The site on this DUF3806 domain-containing protein posed a mixed chemical problem. Acidic side chains lay among aromatic and aliphatic ones across helices, loops and a strand, so a binder had to cover nonpolar surface without burying charges unpaired.

Target sequence: MLSYEQEQLLQQSQTAFDAYYDALGASLVNFVERLGIQPAHEVLTNAAEYLPYIDAAMRTIVIRDESWQWVKTMLGYFIGEYFVQGHAGCWYVETRAESPHFCRTMVGGFEHGLPADAAINPEALALEFLGQSVPRELAALIAQAQARAA

Starting 93-residue minibinder: SLSSEITKGLTLDDRLMTLKKAKELLEELGFKNDTDDKSNVLTDDELELVEKGRKIFKKLVGGYPPEKAENMVELFVFFAKQYIVMKRRKPKN

A model of the two together, with the target as the first chain:
């Protein structure tokens, strides 16, 4: 049973998630375009095919302080879509108060290739990636996250 | 690198406007996700809605050179179908 304050936080998180998810398509296409990868729009249907190109683009790129939050958000969108598209998953907000991810935006509900109850936090993985020293390895990080979720 | 004939002659602004219009027109035409199906296969009703949106968008871009307008309309159909698929992937209740 959620407390009143937990219910308020969850409702706020769900409202923020609606805006976050509504912006996903345009934001991710723009991100891929700005990395110089064409055609950018197919990242929405074939995210896995974009991984080698995004990995290469992000490997040694300098991320300016004013772009940090934007890059984190864009990587979160890409990582989440990679798992959702690859395993027939869904985006959701964690509603269980006992979860360490309570109120966080997650991907899960996978129909194949990962347990249906597996949960992946795309923003946490984006933060982990951005904490790597150059050269960065996005493909390896994603492979490790998949292995941990299995 | 990846390539696509559908985006030939389109600027980034053209492509993002097309994506925005696909979302807006489907919502104006009354699209609602009523299925539990997570597949990428659209129903006949959903395909009909995409076609209604396509016809409206084709009129909206009728002022562009014909080859550009044709590519924008094809891109519109791509984004409209993808919008429907993405709505199926929105959260469990």
């Amino acid at each position: 049973m959620l407390s009143y304050e937990q219910e308020q936080l969850l409702q706020q998180s769900q409202t923020a998630f609606d805006a976050y998810y509504d912006a996903l398509g345009a934001s991710l296409v723009n991100f891929v375009e700005r990395l110089g990868i064409q055609p950018a729009h197919e990242v929405l249907t074939n995210a896995a095919e974009y991984l080698p190109y995004i990995d290469a683009a992000m490997r040694t790129i300098v991320i300016r302080d004013e772009s940090w939050q934007w890059v984190k958000t864009m990587l979160g969108y890409f990582i989440g879509e990679y798992f959702v598209q690859g395993h027939a998953g869904c985006w959701y907000v964690e509603t269980r108060a006992e979860s360490p991810h309570f109120c966080r935006t997650m991907v899960g509900g996978f129909e194949h290739g990962l347990p249906a109850d597996a949960a992946i936090n795309p923003e946490a993985l984006a933060l982990e990636f951005l904490g790597q020293s150059v050269p960065r390895e996005l493909a390896a990080l994603i492979a490790q996250a998949q292995a941990r979720a299995a | 690198s990846l390539s696509s004939e559908i985006t030939k002659g389109l600027t980034l602004d053209d492509r993002l406007m097309t994506l925005k219009k696909a979302k807006e027109l489907l919502e104006e035409l009354g699209f609602k996700n009523d299925t539990d199906d997570k597949s990428n296969v659209l129903t006949d009703d959903e395909l009909e809605l995409v076609e209604k949106g396509r016809k409206i968008f084709k009129k909206l871009v009728g002022g562009y050179p014909p080859e550009k307008a044709e590519n924008m309309v094809e891109l519109f159909v791509f984004f409209a179908k993808q919008y429907i698929v993405m709505k199926r992937r929105k959260p469990k209740n």

All structures and binding outcomes here were computed, and none was measured in an assay.

At the start, binder helix 1 lay against target A26 and E33, helix 3 covered target H41, L44 and T45, and the C-terminal tail ran beside target F17, Y21 and Y92. Each round made substitutions in the incumbent, the best binder so far, and was judged against it.

## Round 1

When L19D+R89Y was introduced, predicted binding declined sharply, and the starting design stayed. No reliable pose emerged. Binder L19 had rested on target A26, a poor partner for a carboxylate, while binder R89 had formed a salt bridge with target E81 that tyrosine could not reproduce. Either change could have been responsible.

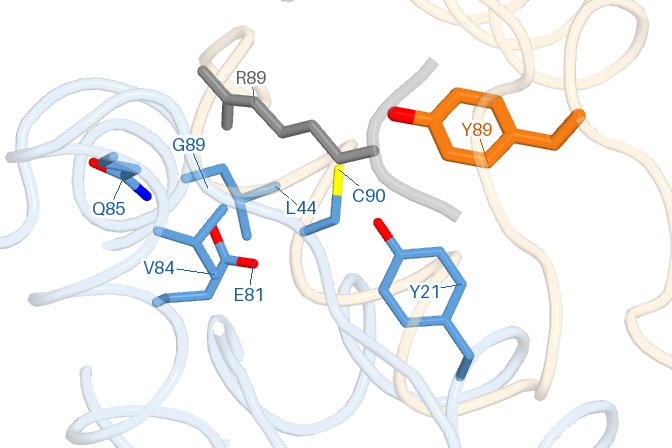
R89Y overlaid on the earlier pose near target E81 and V84, with the old side chain gray, the new one orange and target residues blue. Throughout, dashed lines are the polar contacts of just the one model drawn; some don't hold up in repeat predictions, and the text doesn't count them.

## Round 2

According to the structural model, D45K+P91K greatly increased binding, and the variant became the incumbent. Binder position 45, in helix 2, had no lasting contact either way. In the tail, K91 still touched target Y92 and added a backbone hydrogen bond to target W91, although binder K87 lost its salt bridge to target D22. Replacing proline frees a backbone NH, which plausibly helped the tail pair with the strand.

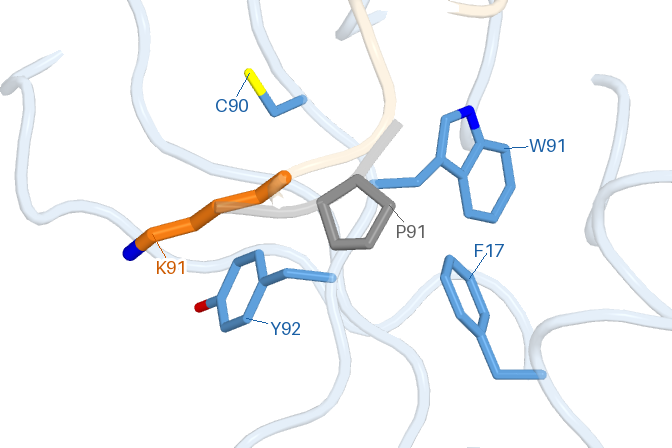
P91K beside target W91 and Y92.

## Round 3

The entry for L12H+L16F+K87Y read: predicted binding severely impaired, incumbent retained. Binder L12 and L16 had lain against target E33 and A26, while binder K87 only grazed the surface. Rings may have crowded the helix 1 face, but no dependable pose was available to confirm it.

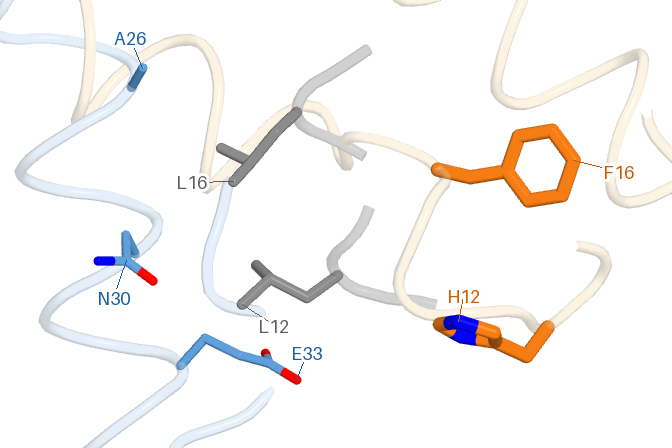
L12H+L16F overlaid on the earlier pose near target A26, N30 and E33.

## Round 4

When R15S+L16I+K90Q was introduced, modelled binding fell steeply, and the set was dropped. The variant could not be placed reliably. It lacked the charges that had paired binder R15 with target E33 and binder K90 with target D18, and it reshaped the side chain facing target A26. These effects could not be separated.

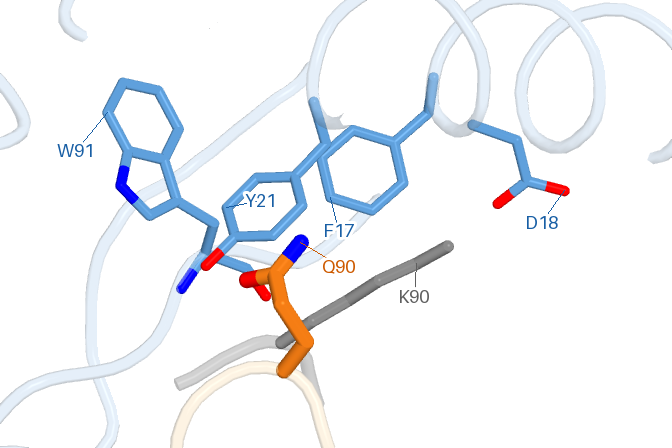
K90Q overlaid on the earlier pose near target F17, D18 and Y21.

## Round 5

According to the model, L2R+T7F greatly decreased binding, so the incumbent stood. In the binder's N-terminal loop, L2 had nestled against target P39, Y50 and Y53, and T7 had brushed target P39 and H41. Added charge or bulk may have disturbed this patch, though the variant's placement was uncertain.

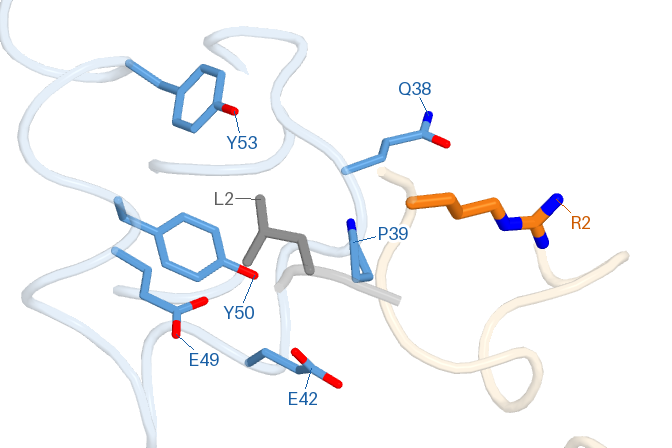
L2R overlaid on the earlier pose near target P39, Y50 and Y53.

## Round 6

The computed verdict on F78Y+R89Q was a much impaired binder, which was discarded. No convincing pose formed. Binder F78, in helix 3, had covered target H41 and T45, where an extra hydroxyl might have fitted poorly. Glutamine also lacked the charge that binder R89 had offered target E81.

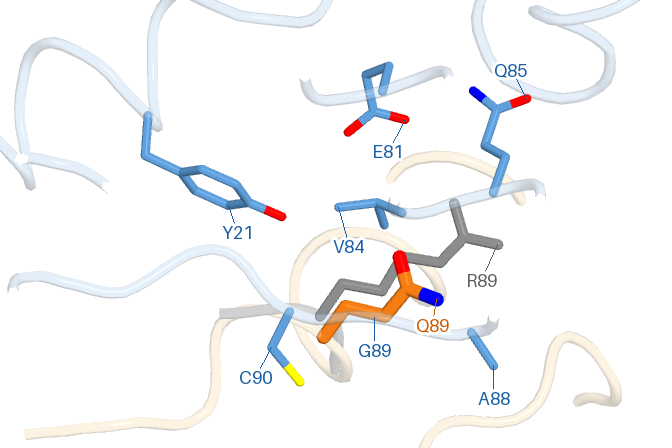
R89Q overlaid on the earlier pose near target E81, V84 and Q85.

## Round 7

When L12N+K38F was introduced, predicted binding declined, and neither was kept. Binder N12 still touched target E33. Binder F38 met target C90 but gave up the lysine's salt bridge to target E111 and hydrogen bond to the target G109 backbone. Those losses may have outweighed new helix 1 packing on target V29 and N30.

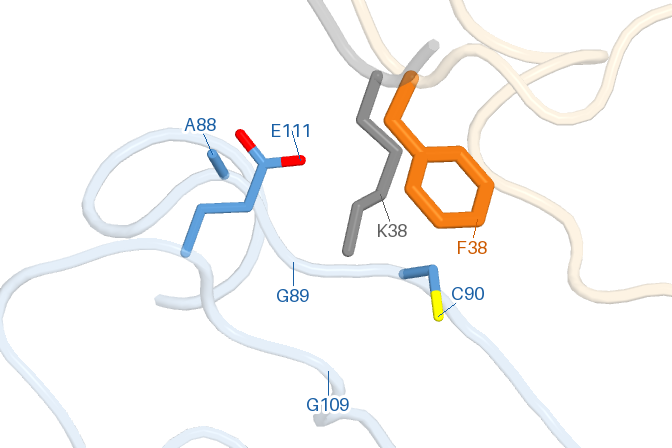
K38F beside target C90, G109 and E111.

## Round 8

In the structural model, R15H+K23E+F78N decreased binding greatly, and the incumbent remained. Helix 1 lost its salt bridge to target E33 and its hydrogen bond to the target D22 backbone. Binder N78 hydrogen-bonded to target H41 but no longer covered target T45, and binder F79 left target L44. The new contacts apparently could not compensate.

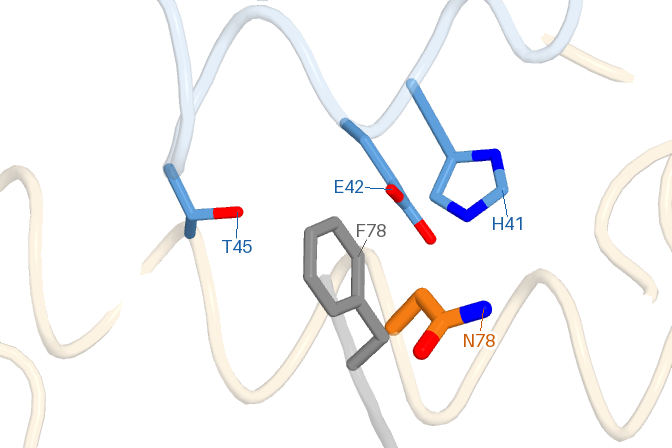
F78N beside target H41, E42 and T45.

## Round 9

The entry for L12Y+F78M read: predicted binding greatly impaired, pair rejected. The binder adopted a different pose, with its Y12 on target D117 and its M78 on target Q14, F17 and V93. Losing the aromatic ring over target H41, or enlarging binder position 12, may have undermined the original arrangement.

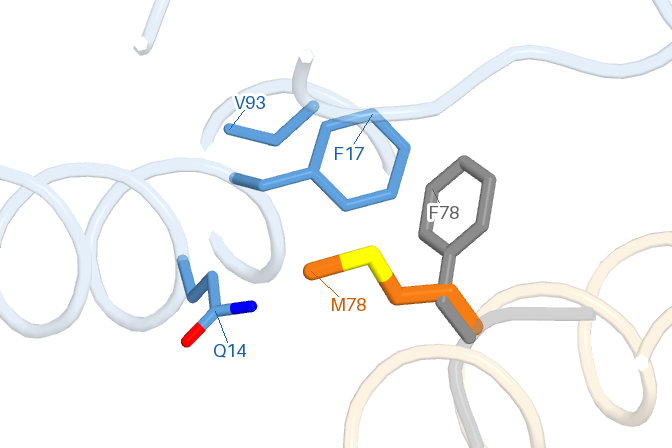
F78M near target Q14, F17 and V93, with the old binder overlaid on the new pose.

## Round 10

When K59D+Q82A was introduced, predicted binding improved greatly, and both were carried forward. Binder position 59, in helix 2, made no persistent contact. In helix 3, A82 gave up the glutamine's hydrogen bond to the target L44 backbone, while binder F78 gained target E42 and binder N93 reached target Q14. The smaller side chain perhaps let its neighbors settle, though the substitutions were not tested separately.

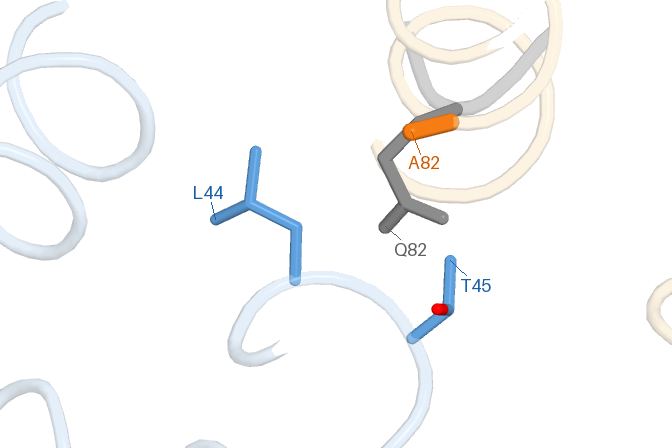
Q82A beside target L44 and T45.

## Round 11

According to the model, R89T+K90Y sharply decreased binding, and the pair was set aside. No trustworthy pose remained. Binder R89 had lain on target V84, and binder K90 had spanned target F17 and Y21 while pairing with target D18. Neither replacement offered a long, flexible chain with a charged tip, which may have mattered.

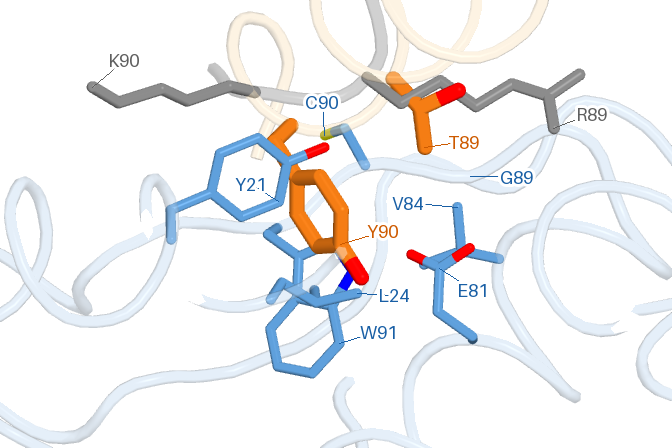
R89T+K90Y overlaid on the earlier pose near target Y21, V84 and W91.

## Round 12

The predicted verdict on T7I+M86H was a far weaker binder, leaving the incumbent in place. The pose shifted, and neither new residue held a contact. Binder T7 had been marginal, but M86 in helix 3 had touched target L24 and bonded through its backbone to target Y21. Polar histidine may have suited that spot poorly.

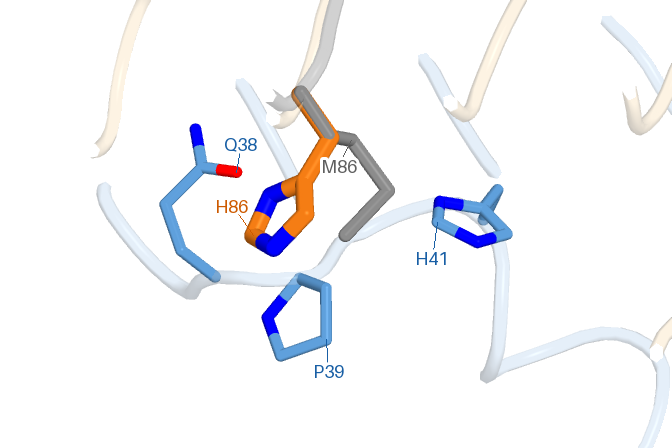
M86H near target Q38, P39 and H41, with the old binder overlaid on the new pose.

## Round 13

When R15I+D37T+L60E was introduced, modelled binding improved, giving a new incumbent. Binder I15 only skimmed target V29, so the lost salt bridge to target E33 appeared dispensable. Binder T37 grazed target E111, and binder E60 had no stable contact. Binder K38 gained packing on target C90 and a backbone hydrogen bond to target E111, while binder T7 settled on target H41. Better seating of these loops may have explained the gain.

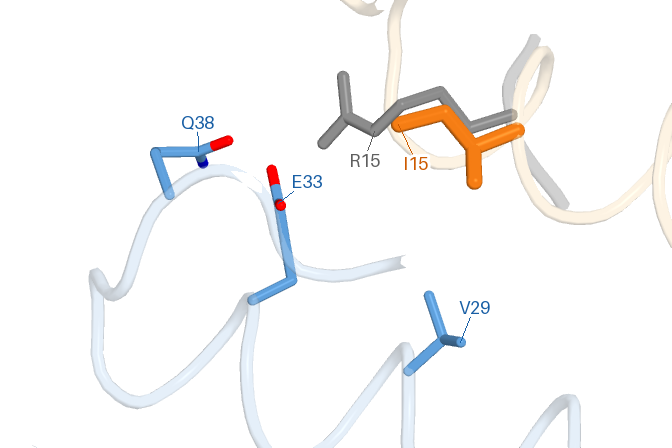
R15I beside target V29, E33 and Q38.

## Round 14

According to the structural model, K38N+M86F left binding about the same, and the incumbent stayed. Binder N38 lost the salt bridge to target E111 but hydrogen-bonded to the backbones of target A88 and G109. Binder F86 kept methionine's contacts and added target L44 and E81. Both may have been tolerated, or their effects may have cancelled.

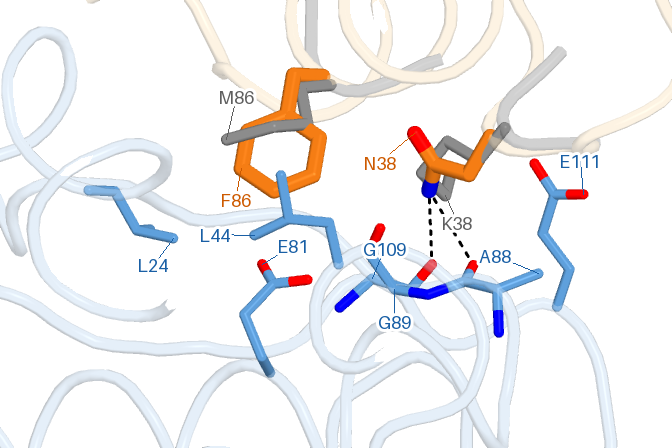
K38N+M86F among target L24, L44, A88, G109 and E111.

## Round 15

The entry for K23M+T43S read: predicted binding roughly equivalent, not adopted. Binder M23 lost the lysine's hydrogen bond to the target D22 backbone, suggesting that this bond contributed little. Binder loop position 43 held no regular contact before or after.

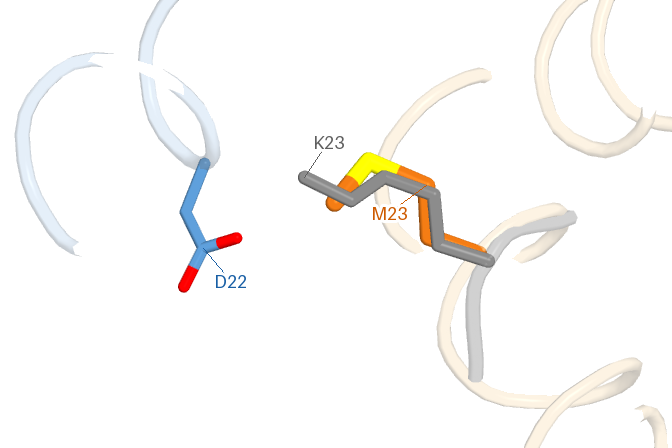
K23M beside target D22.

## Round 16

When F78V+R89L was introduced, predicted binding dropped steeply, and both were discarded. The variant had no well-defined pose. Valine was probably too short to replace binder F78 across target H41, E42 and T45, and leucine may have fitted less well than arginine beside target V84.

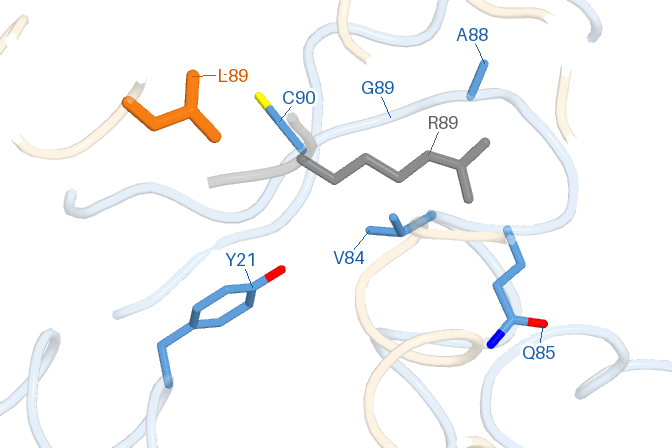
R89L overlaid on the earlier pose near target V84, Q85 and C90.

## Round 17

In the model, K38H+R89W greatly decreased binding, and the incumbent held. The pose moved, binder L19 left target A26, and neither new residue kept a firm contact. The rings may have been unable to reproduce binder K38's network around target G109 and E111, or binder R89's fit beside target V84 and W91.

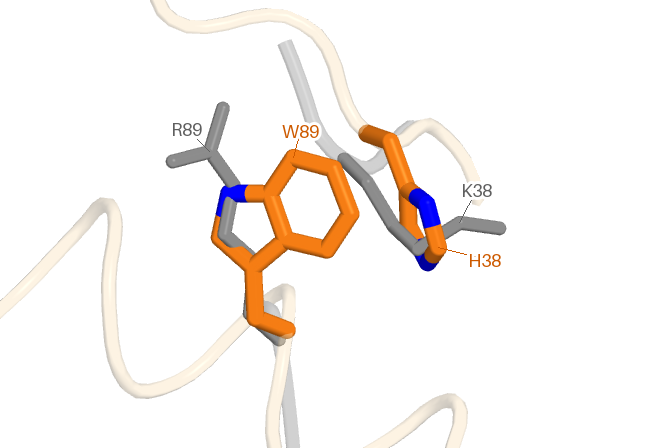
K38H+R89W with the old binder overlaid on the new pose and no target residue near enough to draw.

## What the predictions favored

The best design came from round 13 and carried R15I+D37T+D45K+K59D+L60E+Q82A+P91K. It was predicted to bind far better than the start, with a confidently modelled interface.

Final sequence: SLSSEITKGLTLDDILMTLKKAKELLEELGFKNDTDTKSNVLTDKELELVEKGRKIFKDEVGGYPPEKAENMVELFVFFAKAYIVMKRRKKKN

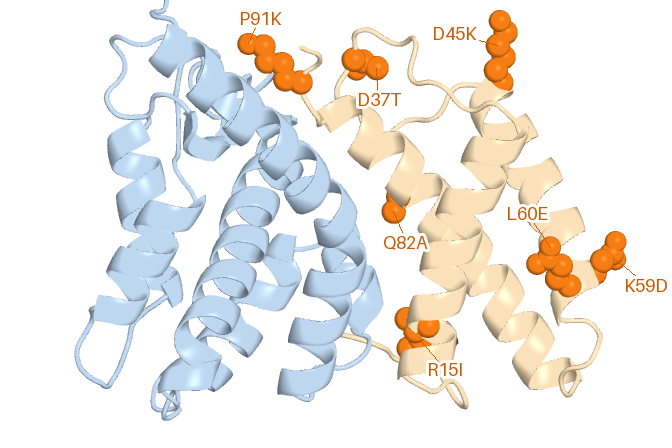
The final complex, with the target pale blue, the binder pale orange and side chains differing from the start as orange spheres.

The predictions favored nonpolar packing on the target's helices: binder L2 on target Y50 and Y53, binder L12, L16 and L19 along target G25 to E33, and binder L75, F78 and F79 around target H41. Binder position 86 accommodated methionine or phenylalanine against target L24, and small alanine suited position 82.

Among polar contacts, they favored a hydrogen-bond donor such as lysine or asparagine at binder position 38, reaching the target G109 backbone. They also favored binder K90 paired with target D18, and the backbones of binder R89 and K91 bonded to target W91. The charges at binder positions 15 and 23 appeared optional, and contacts did not explain any contribution from positions 45, 59 or 60.

The predictions argued against replacing binder F78 or R89, putting charges or rings in place of the interface leucines, and keeping proline at position 91. Because substitutions always came in groups, each of these preferences remained an inference.